# Side-chain swaps in a minibinder against NsrR

The binding site on NsrR, an HTH-type transcriptional regulator from Alicyclobacillus, mixes nonpolar side chains with charged groups and exposed loop backbone. A binder has to cover the nonpolar surface without leaving buried polar groups short of partners.

Target sequence: MNLTLFTDYALRVLIYTANQPAGKLVQVDEIARVYGISRNHLTKAVHRLGQVGYLETVRGRGGGMRLAMPPNDIRIGDVVRDGRRLRRSGVLCER

Starting 92-residue minibinder: SREEEIRFIEELERELDRVEASRASDAEKRRRIRRLIDDIPVSALPGAIYKRIYVLLAEVDGERSVDELIRRLRRLLREALRRLREALREER

A model of the two together, with the target as the first chain:
């Protein structure tokens, strides 16, 4: 099973966020700095993860993101399968 | 809970031992290994070890031997357990 770049970013976002204190809001810029990767690609991944239901995002000053479900309910295989669907959805239709 | 995650990873480790000991074909062993990797919760994979999961996912259907896949996955599960147990201690 091959990982796409989008799925790689999705896993990085979810893993980082899952290892933060419960309820802490995490910034995209923080993750981009930690992993040294494109903020633009992370922003796209975060948006799609919010649409699917993995993340809650809060806009504005003091905003960020946190998990929308218990961390132990997010399995690698589910993310990989969703990542393939999310990539194709982003190409074929916007969501 | 952390305790449930620990027991779950311990069961994955036992399942991996059964795969290793079985007389199943390499193809069936690879399918079982893939399912084991798929079941690892993201909370068990702090940043330092998640790159190893990418390597395993890329290699499960590739040229790496089943025995090497098993050794690498066992190491990953043990590291995940260590991290989960450390996290549980900090929560209490």
């Amino acid at each position: 099973m091959n990982l796409t770049l989008f799925t790689d970013y999705a896993l990085r976002v979810l893993i980082y966020t899952a290892n933060q204190p419960a309820g802490k809001l995490v910034q995209v810029d923080e993750i981009a700095r930690v992993y040294g990767i494109s903020r633009n690609h992370l922003t796209k991944a975060v948006h799609r993860l919010g649409q699917v239901g993995y993340l809650e995002t809060v806009r504005g000053r003091g905003g960020g993101m946190r998990l929308a479900m218990p961390p132990n309910d997010i399995r690698i295989g589910d993310v990989v399968r969703d990542g393939r669907r999310l990539r194709r959805s982003g190409v074929l239709c916007e969501r | 809970s952390r305790e449930e995650e620990i027991r779950f990873i311990e069961e994955l480790e036992r399942e991996l031992d059964r795969v290793e000991a079985s007389r199943a074909s390499d193809a069936e062993k690879r399918r079982r290994i893939r399912r084991l990797i798929d079941d690892i919760p993201v909370s068990a994979l702090p940043g330092a070890i998640y790159k190893r999961i990418y390597v395993l996912l890329a290699e499960v259907d590739g040229e790496r031997s089943v025995d090497e896949l098993i050794r690498r996955l066992r190491r990953l599960l043990r590291e995940a357990l260590r991290r989960l147990r450390e996290a549980l201690r900090e929560e209490r």

All structures and all effects of sequence changes come from computational prediction, not measurement. Each trial is compared with the baseline, the best design up to that point, and every swap is in the binder.

In the starting model, binder Asp38, at the end of helix 2, and the following loop form backbone hydrogen bonds with target Ile74, Ile76 and Gly77. Binder helix 3 lies across target Leu3, Asp8, Leu11, Arg12 and Ile15.

## Helix 3 and the loop leading into it

In trial 1, predicted binding by the R34W+Y50S variant trails the baseline by a wide margin. Binder Tyr50 rests against target Arg12, Ile15 and Tyr35 and hydrogen-bonds to Arg12. Serine keeps Ile15 and hydrogen-bonds to Tyr35, but loses Arg12. Binder position 34 makes no lasting contact in either form, so the missing ring is the likelier cause, although the swaps are not separated.

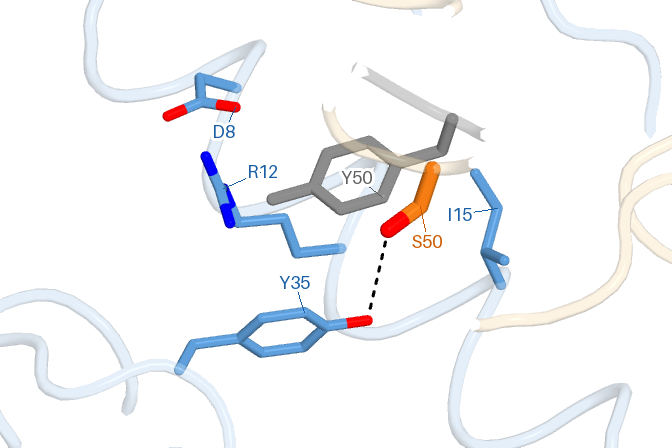
Y50S, with the old side chain in gray, the new one in orange, and target Asp8, Arg12, Ile15 and Tyr35 in blue. Throughout, dashed lines are the polar contacts of just the one model drawn; the text follows the consensus of the predictions, so the two can differ.

Per the model, L57Y in trial 2 probably leaves recognition of the target intact. Binder Leu57 leans on target Leu3, whereas tyrosine only grazes target Gly77 and Val80. The position appears to tolerate a larger side chain without benefit, and leucine stays.

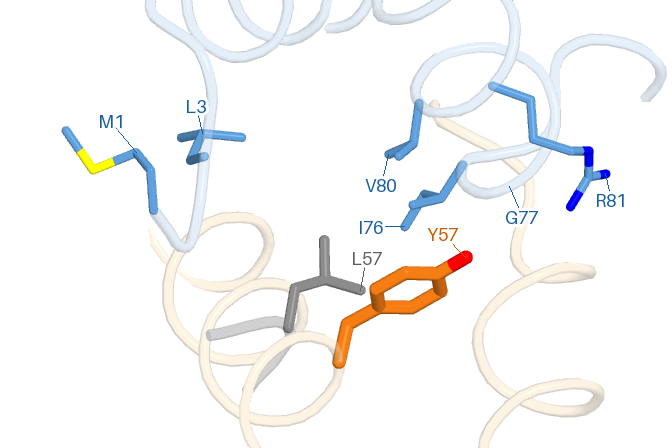
L57Y with target Leu3, Gly77 and Val80.

In trial 3, the computed binding call for I40F is a loss. Both residues hydrogen-bond to target Ile76 through the backbone and sit against it, so the contacts do not explain the result. A rigid ring may fit this loop less comfortably than isoleucine.

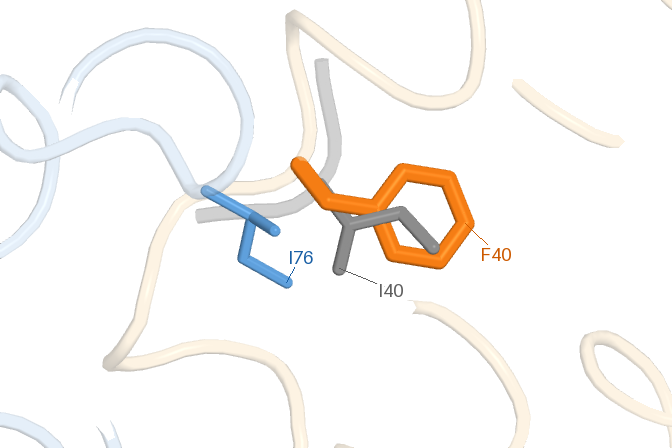
I40F beside target Ile76.

With G47P in trial 4, the modelled association seems to improve. Glycine has no stable contact, while proline meets target Asn19. Elsewhere, binder Tyr50 gains target Ile76 and binder Ala58 reaches target Leu3, although some contacts lapse, including the hydrogen bond from Tyr50 to target Arg12. Proline may both add surface and stiffen the start of helix 3. The swap enters the baseline.

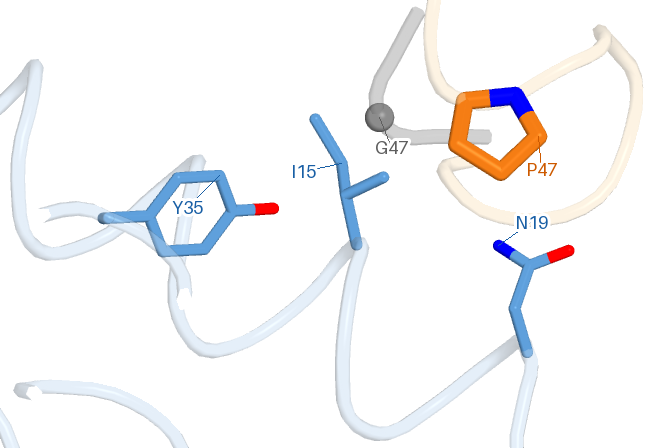
G47P with target Ile15, Asn19 and Tyr35.

Following I53L+Y54K in trial 5, the target is expected to be bound better than by the baseline. Binder Leu53 settles against target Ile76, which isoleucine only brushed. Binder Lys54 gives up tyrosine's contacts with target Leu3 and Leu11 but forms a salt bridge with target Asp8, despite the nearby positive charge of target Arg12. Closer nonpolar fit, charge pairing or both could be responsible, and both swaps are carried forward.

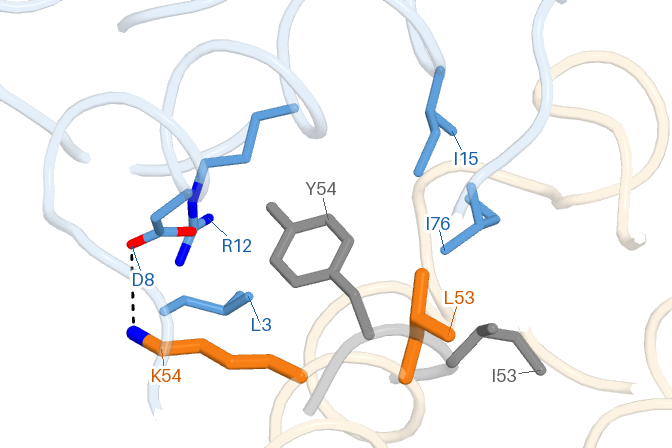
I53L+Y54K, with the old binder laid onto the new pose, near target Asp8, Arg12 and Ile76.

## The end of helix 2 and the face of helix 3

Trial 6, D38A+P47G+D61A, weakens predicted binding relative to the baseline. Binder Ala38 maintains backbone hydrogen bonding but cannot make aspartate's salt bridge to target Arg81. Binder Gly47 largely gives up proline's contacts with target Ile15, Tyr16 and Asn19, while position 61 is marginal either way. The glycine reversal agrees with trial 4, but the salt bridge's share is unresolved.

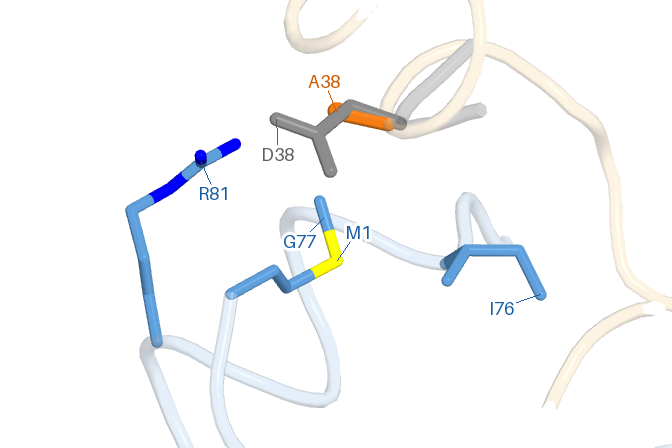
D38A with target Ile76, Gly77 and Arg81.

In trial 7, computed binding by the D39N+K54N+L57F variant falls far behind the baseline. Binder Asn39 preserves the backbone hydrogen bond to target Arg75. Neutral Asn54, however, loses the salt bridge to target Asp8, and Phe57 lies against target Met1 instead of Leu3 and Ile76. Binder Leu53 also slips off Ile76, so lost charge pairing and lost nonpolar contact may both contribute.

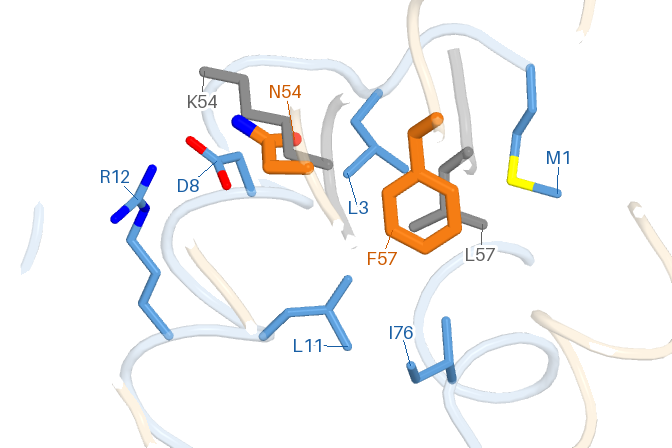
K54N+L57F with target Met1, Leu3, Asp8 and Ile76.

According to the model, L53G in trial 8 probably impairs recognition. Removing the side chain ends its contact with target Ile76, and binder Leu57 parts from target Leu3. This lone swap supports a role for Leu53 in covering nonpolar surface, though glycine may also loosen the helix.

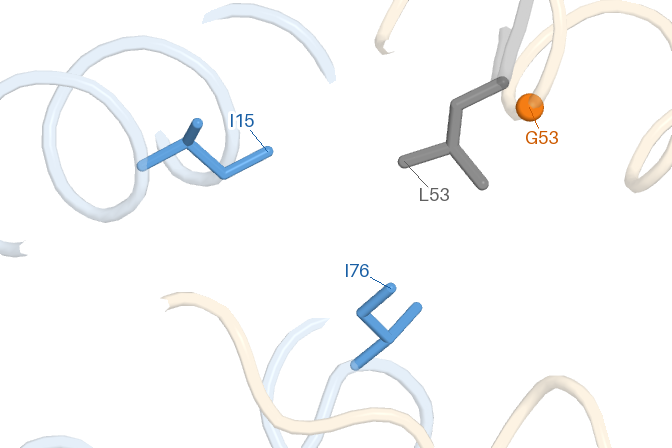
L53G with target Ile15 and Ile76.

The predicted binding call for E4P+R34Q+Y50N in trial 9 is no change. Binder Tyr50 now hydrogen-bonds to target Asp8 and spans Asp8, Leu11, Arg12 and Ile15. Asparagine keeps Arg12 and finds a hydrogen bond to target Tyr35. Binder Gln34 removes a positive charge near target Arg84, and Pro4 drops a glancing contact with target Asn72. The new bond or the relieved repulsion might offset the lost ring. None of these swaps is kept.

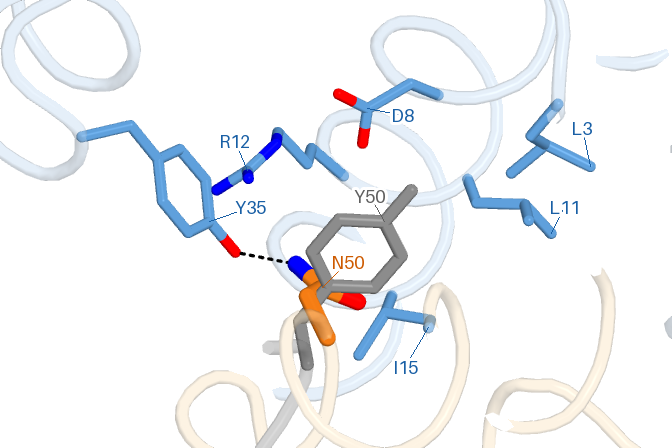
Y50N with target Asp8, Leu11, Arg12, Ile15 and Tyr35.

With I40Y+L53Y in trial 10, the modelled association seems to deteriorate. Binder Tyr40 retains the backbone hydrogen bond to target Ile76 but no longer nestles against it. Binder Tyr53 still touches that residue, as leucine did, while binder Leu45 loses it. The added rings plausibly crowd a spot that suits aliphatic side chains.

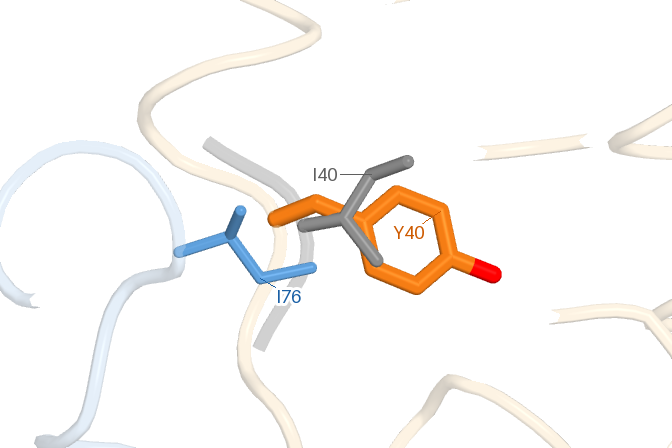
I40Y beside target Ile76.

After D39E+P47Y+L53E in trial 11, the target is predicted to be bound far worse than by the baseline. Binder Glu39 trades a backbone hydrogen bond for a salt bridge with target Arg75. Binder Tyr47 keeps target Tyr16 and Asn19 but exchanges Ile15 for Val34. Binder Glu53 loses target Ile76, and Leu57 again leaves target Leu3. A carboxylate facing nonpolar surface is a likely liability, though it is not isolated here.

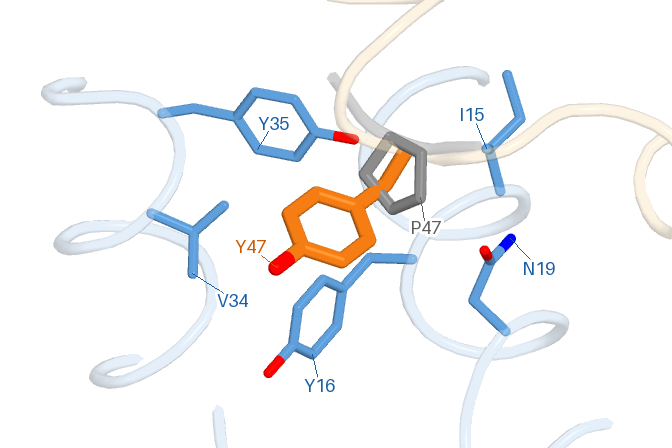
P47Y with target Ile15, Tyr16, Asn19 and Val34.

## Helix 3 and the outlying positions

Trial 12, E3A, leaves computed binding essentially unchanged. Neither glutamate nor alanine engages the target from this position in binder helix 1, which fits the neutral result. The baseline stands.

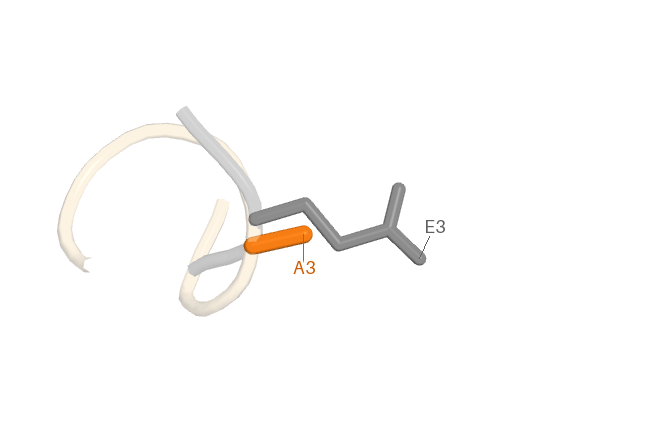
E3A, with no target residue close enough to be drawn.

In trial 13, predicted binding by the L45I+L57M+L88E variant surpasses the baseline. Binder Ile45, like leucine, touches target Ile15 and Ile76 and makes a backbone hydrogen bond to target Asn19. Binder Met57 likewise preserves contact with target Leu3 and Ile76 and the backbone bond to target Met1. Position 88 in binder helix 4 stays out of contact. A hydrogen bond appears between binder Glu4 and target Asn72, but the contacts of the swapped residues do not explain the gain. All three swaps join the baseline.

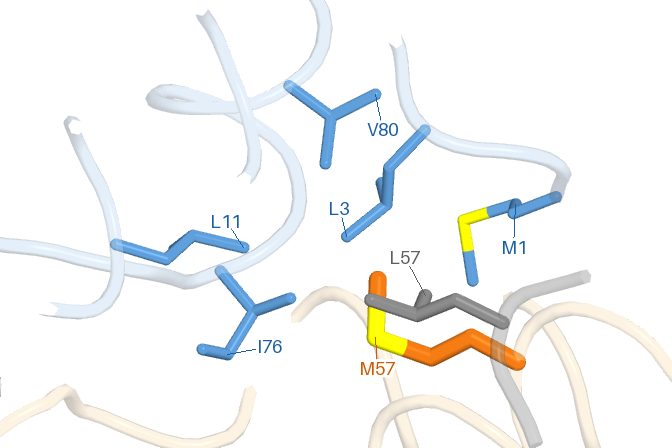
L57M with target Met1, Leu3 and Ile76.

Per the model, Y50N+L53T in trial 14 probably impairs recognition severely. Binder Asn50 loses the hydrogen bond to target Asp8 and merely skims the surface that tyrosine covered, while Thr53 hardly reaches target Ile76. Because Y50N is tolerated alongside different swaps in trial 9, the damage may come from threonine or from shrinking both neighbours together.

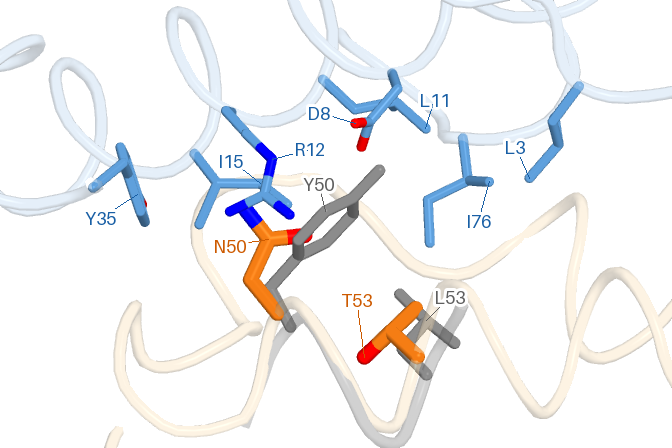
Y50N+L53T with target Asp8, Leu11, Arg12, Ile15 and Ile76.

For E63G+E90A in trial 15, the computed binding call is no change. These binder positions, in a loop and in helix 4, have no persistent target contact before or after. The swaps are not adopted.

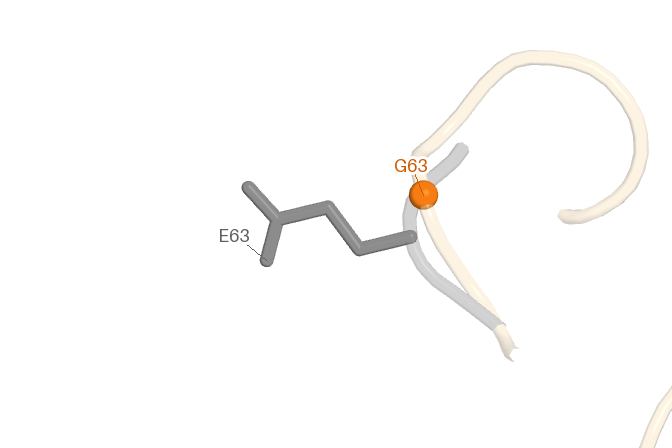
E63G, with no target residue near enough to appear.

With Y50H in trial 16, the predicted association seems to weaken. Histidine keeps the hydrogen bond to target Asp8 and the contacts with target Leu11 and Arg12, but no longer lies against Asp8 or Ile15. The bond from binder Glu4 to target Asn72 also lapses. The smaller, more polar ring probably covers this patch less well, and tyrosine stays.

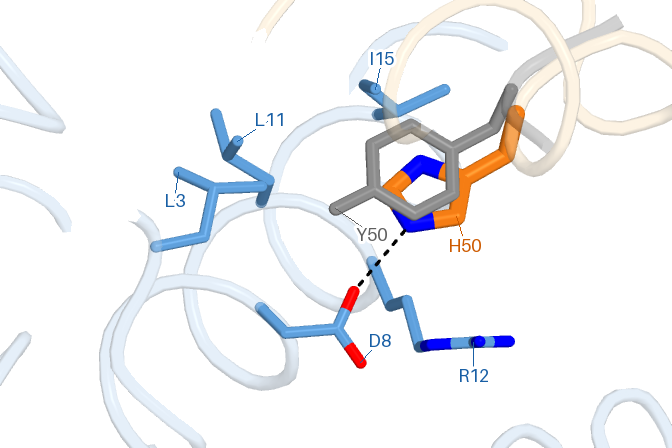
Y50H with target Asp8, Leu11, Arg12 and Ile15.

Following D61L in trial 17, the target is expected to be bound about as well as by the baseline. Binder Asp61 hydrogen-bonds to the backbone of target Met1, whereas leucine finds no regular partner. This bond to a chain end apparently contributes little, and the baseline is retained.

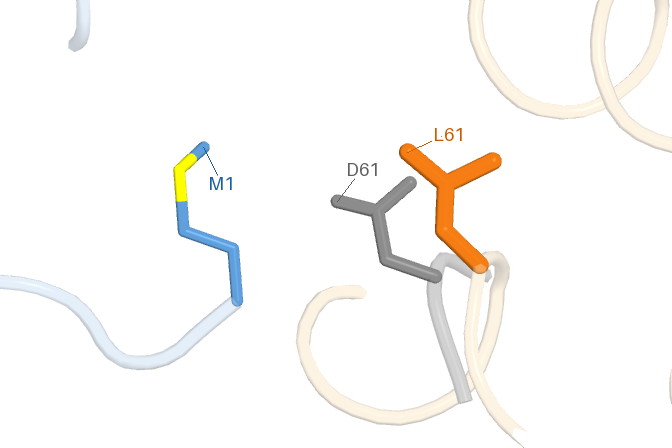
D61L beside target Met1.

## The interface as a whole

The best design is that of trial 13, which carries L45I+G47P+I53L+Y54K+L57M+L88E. Its predicted binding is far better than that of the starting design, and its interface is modelled with confidence.

Final sequence: SREEEIRFIEELERELDRVEASRASDAEKRRRIRRLIDDIPVSAIPPAIYKRLKVLMAEVDGERSVDELIRRLRRLLREALRRLREAEREER

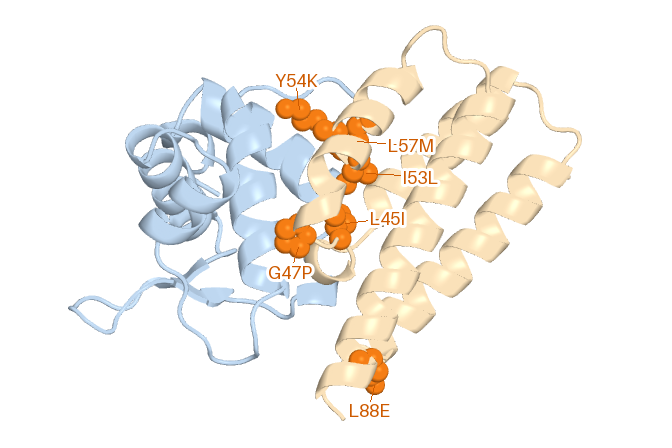
The final complex, with the target in pale blue, the binder in pale orange, and side chains that differ from the start as orange spheres.

The predictions favor a binder whose residues 38, 40 and 42 pair their backbone with target Ile74, Ile76 and Gly77, and whose nonaromatic, nonpolar side chains at 45, 53 and 57 surround target Ile76. They favor proline at binder position 47, next to target Asn19, and tyrosine at 50, where it can hydrogen-bond to target Asp8 while covering Leu11, Arg12 and Ile15. Binder Asp38 and Lys54 supply charges complementary to target Arg81 and Asp8, although neither is tested alone.

The predictions argue against aromatic rings at binder position 40 and glycine at 47 or 53. Polar, charged or aromatic replacements at 53 also look unfavorable, on the evidence of combined swaps, and smaller residues at 50 are risky. The swaps tried at binder positions 3, 61, 63 and 90 make little difference to predicted binding.